A minibinder and an FMN-binding domain

The target, an FMN-binding domain-containing protein from a bioreactor metagenome (possibly one domain of it): MVEKNFDTRGWKTEFSITVVDGKITESAYENVNEAGAKKSEDADYQARMVEKAGVGPADYFPALNNQLVEKQDPEAVEVVTGATGSSDTFKKYAPMLVEAAEAGDTTTIEIDNVVEEE

The starting binder, 77 residues long: QSLLRLKKELLELLAIFGMEPSEENYEFVMKHREEVLSDNFSEEFKRFMRRYLDADQQEVFVAQLKISFRELEKAEQ

Predicted structure:
């Protein structure tokens, strides 16, 4: 799954799951920039978030991904405190990936996401 | 006293998120403090945040502002 449009800060969501024998074995929710760099690997972004919130994308992206693998049910995934926006997007997109996997559909889902501009 | 502490805290918060820690940005944020306390944001303030912050950063920014503004209100009682 890939969003079509970068947000005003140059990030967009990429999200995939891996299913083996009817079980979700991997969940990879991420934000990427135009260069393909991952938000969860941006040390400056992480440091700024940790300083004020105590958590950053290197913490809350794995927390969301681990929940889906552990719980197997996108509806059971709980919001990560301090990361409501990413949690809500995860919970919006995860059912779509599960539905596609149940249908045996491996084509990339493109989301024409809406970005509020200046 | 409390206002000087608030100003210092706000300028630091601006700098951490890569905003210019200027008098102009400080005054802009202060002008919109009731929007922060009520969660009723004008389009002007939303555009300001989107210029510098993505959605996750906006959540943290607003949360920190609320803490500072609520402390100021308590000190002025």
């Amino acid at each position: 799954m890939v969003e079509k449009n970068f947000d005003t800060r140059g990030w967009k969501t990429e999200f995939s799951i891996t299913v083996v024998d009817g079980k979700i074995t991997e969940s990879a929710y991420e934000n990427v920039n135009e260069a393909g760099a991952k938000k969860s690997e941006d040390a400056d972004y992480q440091a700024r978030m940790v300083e004020k919130a105590g958590v950053g994308p290197a913490d809350y992206f794995p927390a969301l991904n681990n929940q889906l693998v552990e719980k197997q049910d996108p509806e059971a995934v709980e919001v990560v405190t301090g990361a409501t926006g990413s949690s809500d997007t995860f919970k919006k997109y995860a059912p779509m990936l599960v539905e596609a996997a149940e249908a045996g559909d491996t084509t990339t889902i493109e989301i024409d996401n809406v970005v509020e501009e200046e | 006293q409390s206002l000087l502490r608030l100003k210092k805290e706000l300028l630091e918060l601006l700098a951490i998120f890569g905003m210019e820690p200027s008098e102009e940005n400080y005054e802009f944020v202060m002008k919109h403090r009731e929007e922060v306390l009520s969660d009723n944001f004008s389009e002007e303030f939303k555009r300001f945040m989107r210029r510098y912050l993505d959605a996750d950063q906006q959540e943290v920014f607003v949360a920190q502002l609320k803490i500072s503004f609520r402390e100021l209100e308590k000190a002025e009682q």

The site on the target includes a loop from Asp7 to Arg9, a helical surface bearing Lys39, Tyr45, Arg48 to Ala53 and Tyr60, a stretch from Gly82 to Ser86, and an acidic tail from Glu116 to Glu118. The binder meets it with helices 1, 3 and 4 and the loop joining the last two. All structures and binding effects here are model predictions, and none is an experimental finding. Each mutant is made from, and compared with, the best design so far, called the baseline. Substitutions are always in the binder.

1. Do Arg50→Ser and Asp54→Phe make this a better binder? Result: No, a far worse one is predicted. In the baseline, Arg50 of helix 3 hydrogen-bonds to the target's acidic tail, while loop residue Asp54 forms a salt bridge with target Lys39 and a hydrogen bond with target Tyr45. The mutant cannot be placed reliably, plausibly because serine is too short to reach the tail and phenylalanine can make neither of Asp54's polar bonds.

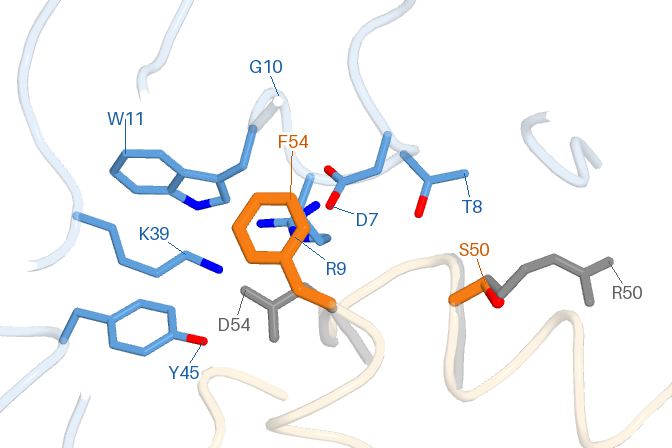
Asp54→Phe and Arg50→Ser laid onto the baseline pose near target Asp7, Arg9, Lys39 and Tyr45, with old side chains gray, new ones orange and target residues blue. Here and below, any dashes link polar atoms that lie close in one sampled model; the text counts only contacts that most of the models share.

2. Briefly: Asp56→His with Val60→Leu, and binding? Result: The pair greatly impairs predicted binding. On helix 4, Asp56 hydrogen-bonds to target Tyr60 and Ser86, and Val60 nestles against target Met49, Lys52 and Ala53. No dependable complex emerges for the mutant. Both replacements are larger, so crowding is a possible cause.

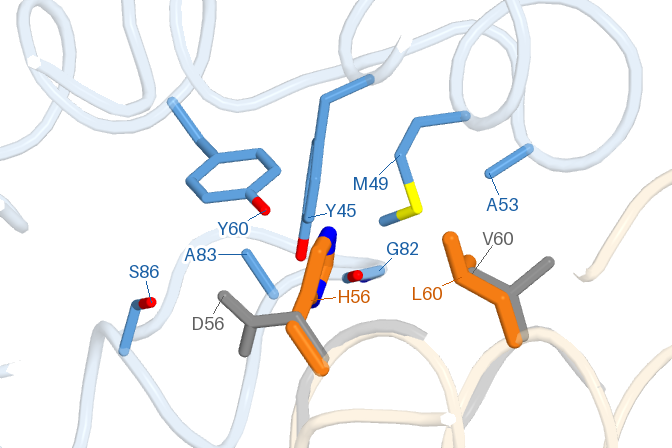
Asp56→His and Val60→Leu laid onto the baseline pose near target Met49, Ala53, Tyr60 and Ser86.

3. Is binding worse or better with Arg51→Tyr and Gln57→Ile? Result: Much worse, as modelled. Arg51 on helix 3 forms a salt bridge with target Glu118 and a backbone hydrogen bond to target Arg9, while Gln57 on helix 4 rests on target Tyr45. The mutant has no convincing docked position. The lost charge or the branched isoleucine could be responsible.

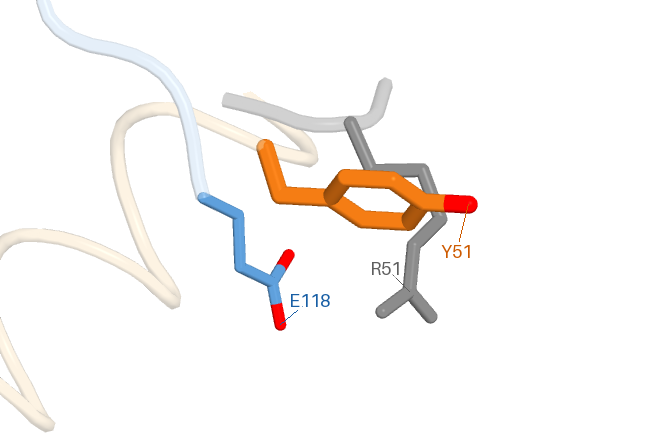
Arg51→Tyr beside target Glu118.

4. How is binding affected by Tyr52→Glu and Asp54→Glu? Result: Very negatively, in the prediction. Tyr52, ending helix 3, bonds through its backbone to target Arg9, and Asp54 pairs with target Lys39 despite lying near target Asp7. The mutant's placement is too uncertain to give contacts. An added acid and a lengthened one may increase repulsion there.

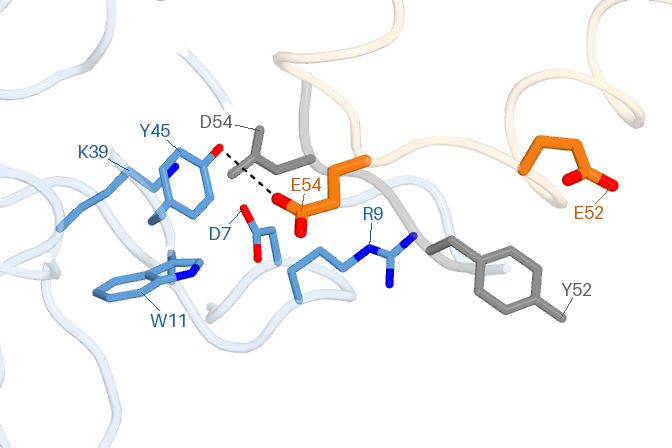
Asp54→Glu and Tyr52→Glu near target Asp7, Arg9, Lys39 and Tyr45.

5. Are Glu12→Asp and Ile16→Thr likely to make the binder stickier? Result: Yes, it is predicted to be far stickier. On helix 1, Glu12 has no lasting contact, whereas Asp12 forms a salt bridge with target Lys52, albeit near the like charge of target Glu51. Thr16 keeps isoleucine's packing against target Arg48 and Lys52 but drops that against Glu51. The new charge pair may explain the gain, though threonine could contribute. This mutant becomes the baseline.

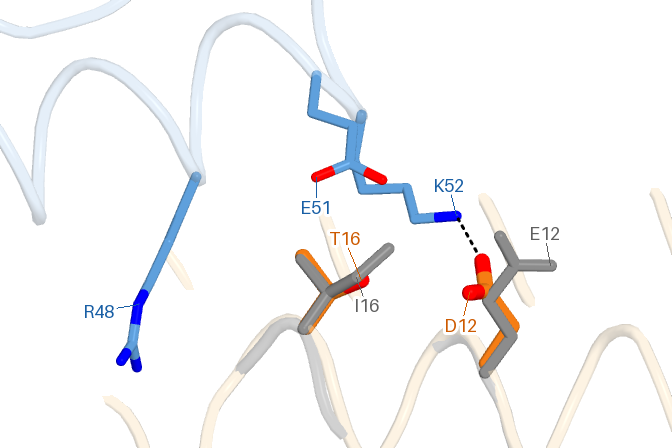
Ile16→Thr and Glu12→Asp with target Arg48, Glu51 and Lys52.

6. Do Lys31→Ser and Gln64→Asn make this a better binder? Result: No, predicted binding is about the same. Position 31 on helix 2 makes no sustained contact in either form. On helix 4, Asn64 lies against target Lys52 and hydrogen-bonds to its backbone just as glutamine does, so the shorter amide appears to suffice. The baseline stands.

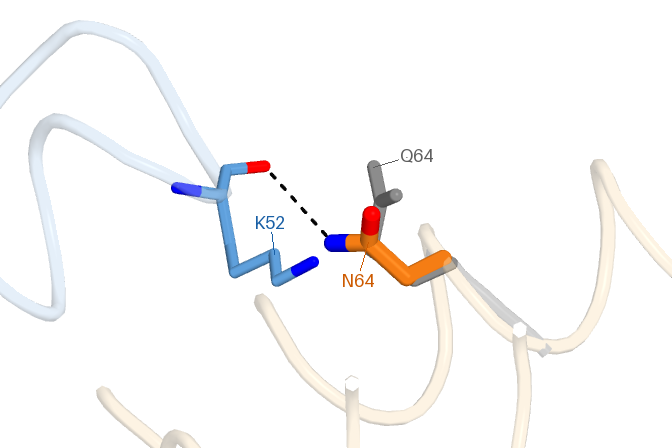
Gln64→Asn beside target Lys52.

7. Briefly: Gln57→Met with Gln64→Asn, and binding? Result: The pair severely impairs computed binding. Met57 extends glutamine's packing on target Tyr45 to target Arg48 and Met49, and Asn64 keeps its position's contacts. However, binder Asp12 loses its salt bridge to target Lys52, and binder Thr16 leaves target Arg48. Extra local packing seems to come at helix 1's expense.

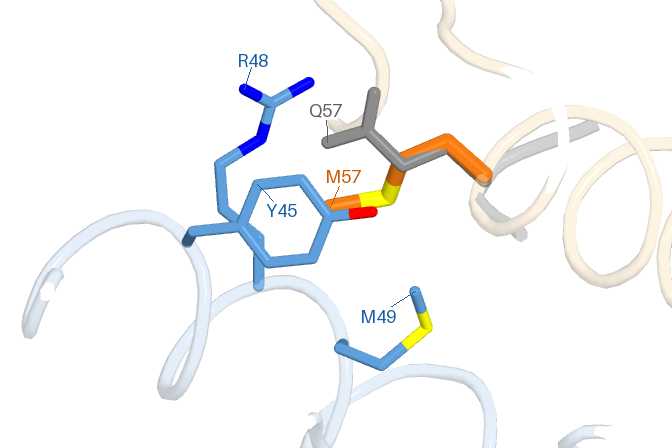
Gln57→Met with target Tyr45, Arg48 and Met49.

8. Is binding worse or better with Phe48→Trp and Gln64→Asn? Result: Better, as modelled. Neither ring at position 48 on helix 3 consistently touches the target, and Asn64 preserves the hydrogen bond and packing at target Lys52, so the contacts do not explain the gain. Since Asn64 also appears in neutral and poorer mutants, tryptophan may be helping within the binder, but it is not tested alone. Both substitutions join the baseline.

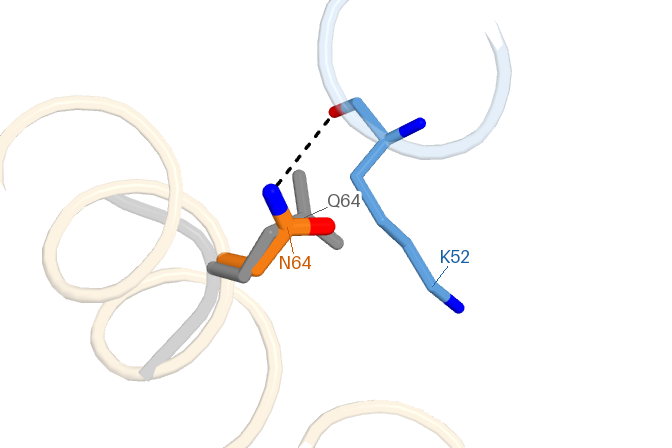
Gln64→Asn next to target Lys52.

9. How is binding affected by Asn25→Glu and His32→Glu? Result: Negatively, in the prediction. Both lie on helix 2, without regular target contact before or after. The only contact change is added packing of binder Gln57 against target Met49, which leaves the decline unexplained. Extra negative charge might be unwelcome near an acidic target.

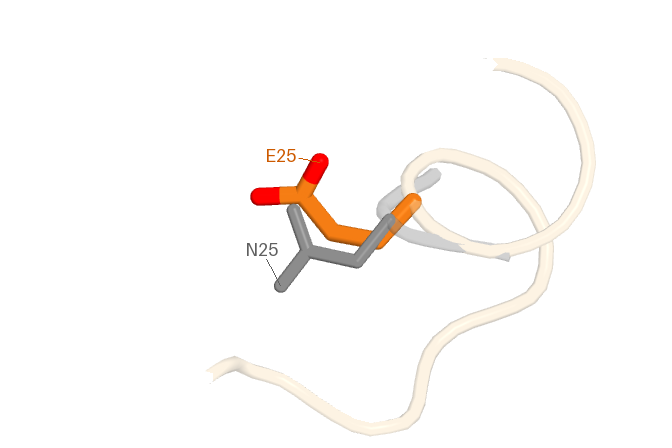
Asn25→Glu, with no target residue close enough to draw.

10. Are Arg50→Lys and Glu59→Arg likely to make the binder stickier? Result: No, it is expected to be far less sticky. Lys50 keeps a salt bridge to target Glu116 but loses arginine's hydrogen bond to the target Glu117 backbone. On helix 4, Arg59 gains a salt bridge with target Asp88, yet gives up glutamate's packing on target Gly82 and Ala83 and its bond to the target Thr84 backbone. The new charge pair apparently cannot repay these losses.

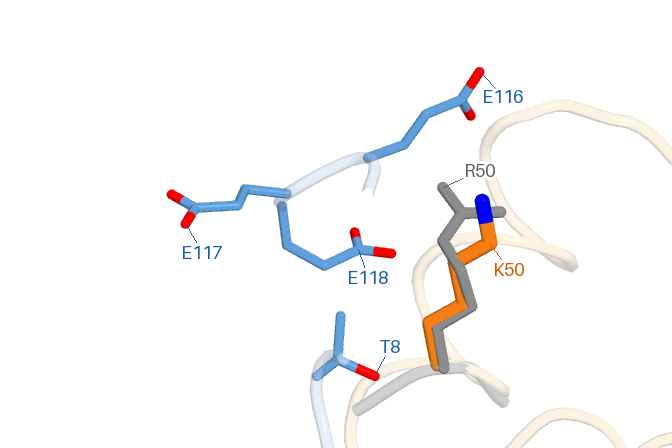
Arg50→Lys with target Thr8 and Glu116 to Glu118.

11. Do Phe17→Leu and Glu59→Pro make this a better binder? Result: No, a much worse one is predicted. In the baseline, Phe17 on helix 1 leans on target Met49 and Lys52, and Glu59 hydrogen-bonds to target Thr84. No trustworthy arrangement is found for the mutant. Proline lacks the carboxylate and may distort helix 4, while leucine may cover less surface than the ring.

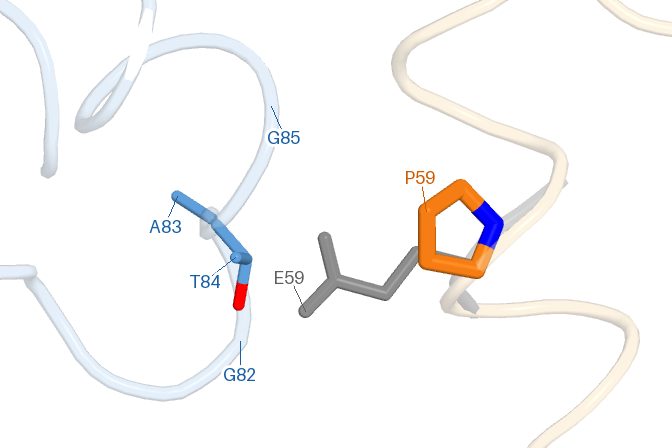
Glu59→Pro laid onto the baseline pose beside target Gly82 to Gly85.

12. Briefly: Arg50→Asn with Glu59→Met, and binding? Result: The pair sharply impairs predicted binding. Asn50 retains the backbone bond to target Thr8 and touches target Glu118, but arginine's links to target Glu116 and Glu117 vanish. Met59 merely rests against target Thr84, without glutamate's hydrogen bonds. This suggests that touching these regions cannot replace polar bonding to them.

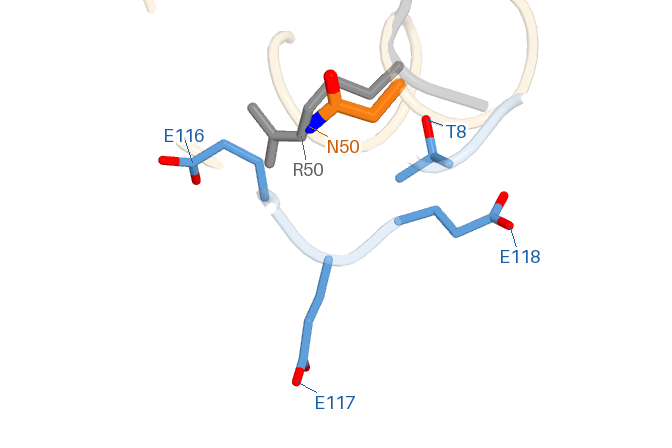
Arg50→Asn with target Thr8 and Glu116 to Glu118.

13. Is binding worse or better with Leu13→Met and Val60→Glu? Result: Far worse, as computed. Leu13 on helix 1 sits against target Lys52, which Met13 only grazes. Glu60 keeps target Ala53 and reaches target Gly82, but abandons valine's contacts with target Met49 and Lys52. Binder Asp56 and Glu59 also lose some packing. A carboxylate probably suits this largely nonpolar patch poorly.

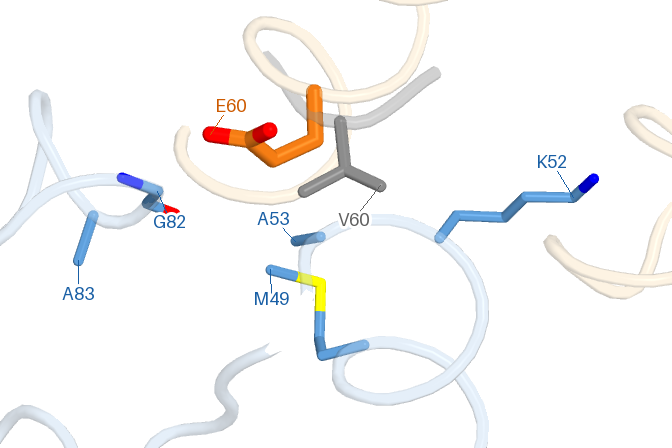
Val60→Glu among target Met49, Lys52, Ala53, Gly82 and Ala83.

14. How is binding affected by Leu13→Tyr and Leu53→Ile? Result: Very negatively, as modelled. Leu13 contacts target Lys52, while loop residue Leu53 just brushes target Thr8 and Arg9. The mutant cannot be positioned with confidence. Tyrosine may be too bulky, or isoleucine's branch near the backbone may strain the loop.

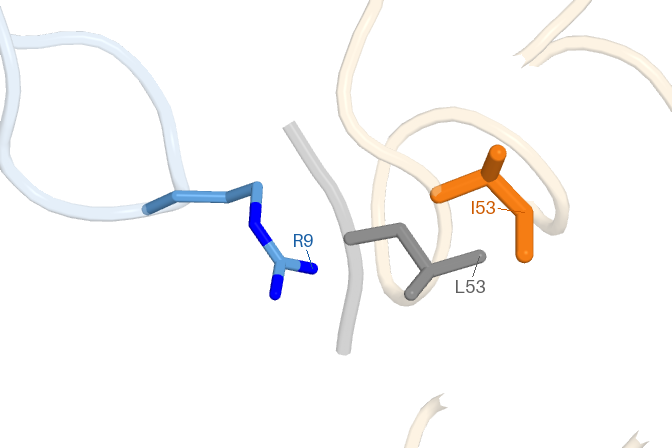
Leu53→Ile beside target Arg9.

15. Are Gln1→Ser and Tyr52→Phe likely to make the binder stickier? Result: Yes, it is predicted to be stickier. The binder's first residue has no persistent contact either way, and Phe52 keeps tyrosine's backbone hydrogen bond to target Arg9. That bond needs no ring hydroxyl, which may explain why its removal is tolerated, but the contacts do not account for the gain. Both substitutions enter the baseline.

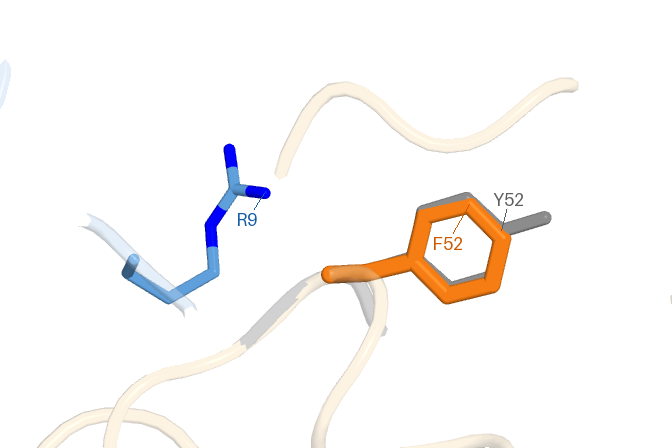
Tyr52→Phe beside target Arg9.

16. Do Arg50→Lys and Asn64→Trp make this a better binder? Result: No, a far worse one is computed. Trp64 maintains asparagine's contacts with target Lys52. Lys50 stays on target Thr8 but loses target Glu116 and Glu117, and binder Phe17 parts from target Met49. Lysine may be unable to reproduce arginine's spread of hydrogen bonds, though tryptophan's bulk could also matter.

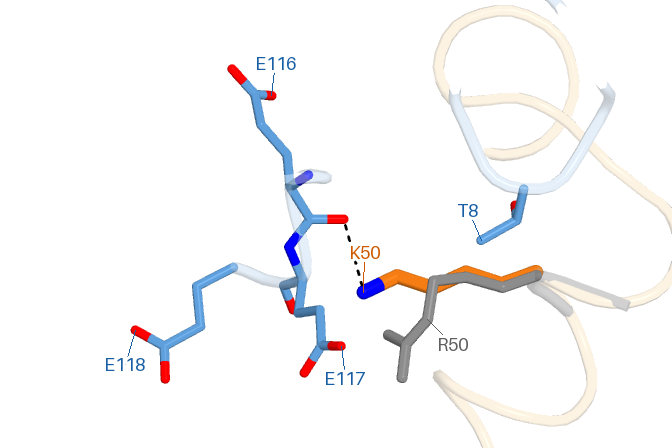
Arg50→Lys near target Thr8 and Glu116 to Glu118.

17. Briefly: Leu13→Met with Arg47→Ile, and binding? Result: The pair impairs predicted binding. Position 13 still meets target Lys52, and position 47 on helix 3 still meets target Glu118, but binder Phe17 loses target Met49. That loss, or the removal of a positive charge beside the acidic tail, could explain the decline.

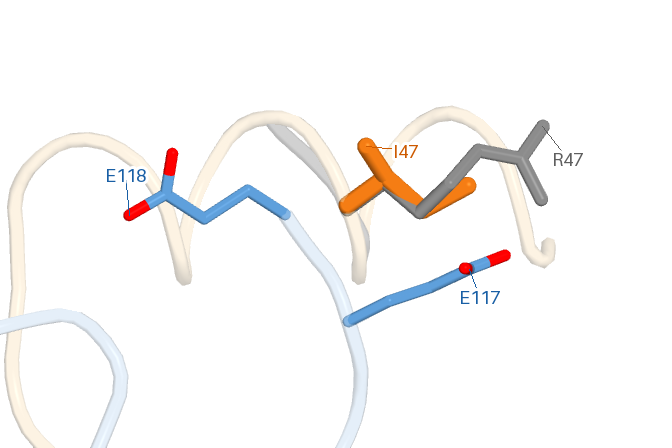
Arg47→Ile with target Glu117 and Glu118.

18. Is binding worse or better with Ser1→Leu and Gln57→Glu? Result: Much worse, in the prediction. Position 1 still makes no stable contact. Glu57 stays against target Tyr45 and adds salt bridges to target Arg9 and Arg48. Although new hydrogen bonds appear elsewhere, binder Thr16, Arg50 and Arg51 lose theirs to target Arg48, Glu117 and Arg9, respectively. The new acid may draw the target's arginines out of a better arrangement.

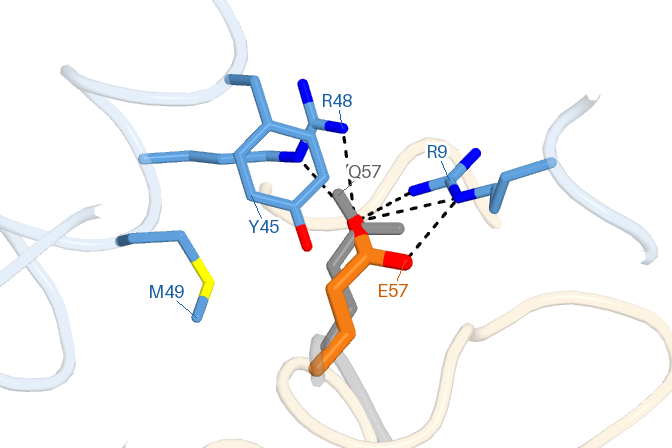
Gln57→Glu with target Arg9, Tyr45, Arg48 and Met49.

The best design is mutant 15, predicted to bind far better than the start. It carries Gln1→Ser, Glu12→Asp, Ile16→Thr, Phe48→Trp, Tyr52→Phe and Gln64→Asn.

Its sequence: SSLLRLKKELLDLLATFGMEPSEENYEFVMKHREEVLSDNFSEEFKRWMRRFLDADQQEVFVANLKISFRELEKAEQ

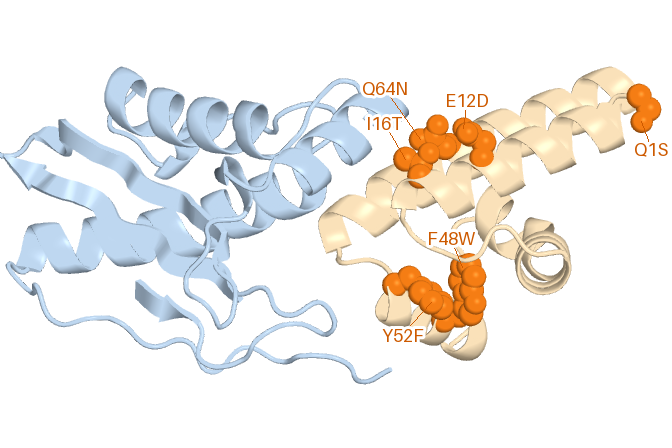
The final complex, with the target pale blue, the binder pale orange and side chains that differ from the start as orange spheres.

What, then, does this target want? The substitutions come in pairs, so preferences at single positions remain inferences. On binder helix 1, the predictions favor a short acid at 12 and threonine at 16, which together bring the largest gain. They gather around target Lys52 with binder Leu13 and Phe17, matching both its charged tip and its hydrocarbon stem.

On helix 3, the predictions favor arginines at 47, 50 and 51 facing the target's acidic tail, and every mutant that replaces Arg50 fares far worse. The backbone of binder residues 50 to 52 bonds to target Thr8 and Arg9, with aromatic side chains favored at 48 and 52. Further along, the binder does best keeping Asp54 for target Lys39 and Tyr45, Asp56 for target Tyr60 and Ser86, and Glu59 for target Thr84. Neutral Gln57, small nonpolar Val60 and an amide at 64 complete the binder's face.

The predictions argue against enlarging or neutralizing the acids at 54, 56 and 59, replacing Leu13, charging positions 57 or 60, putting proline in helix 4, or adding acids to helix 2. They favor new contacts that leave the existing network largely intact, since extra packing or salt bridges gained at its expense accompany weaker predicted binding.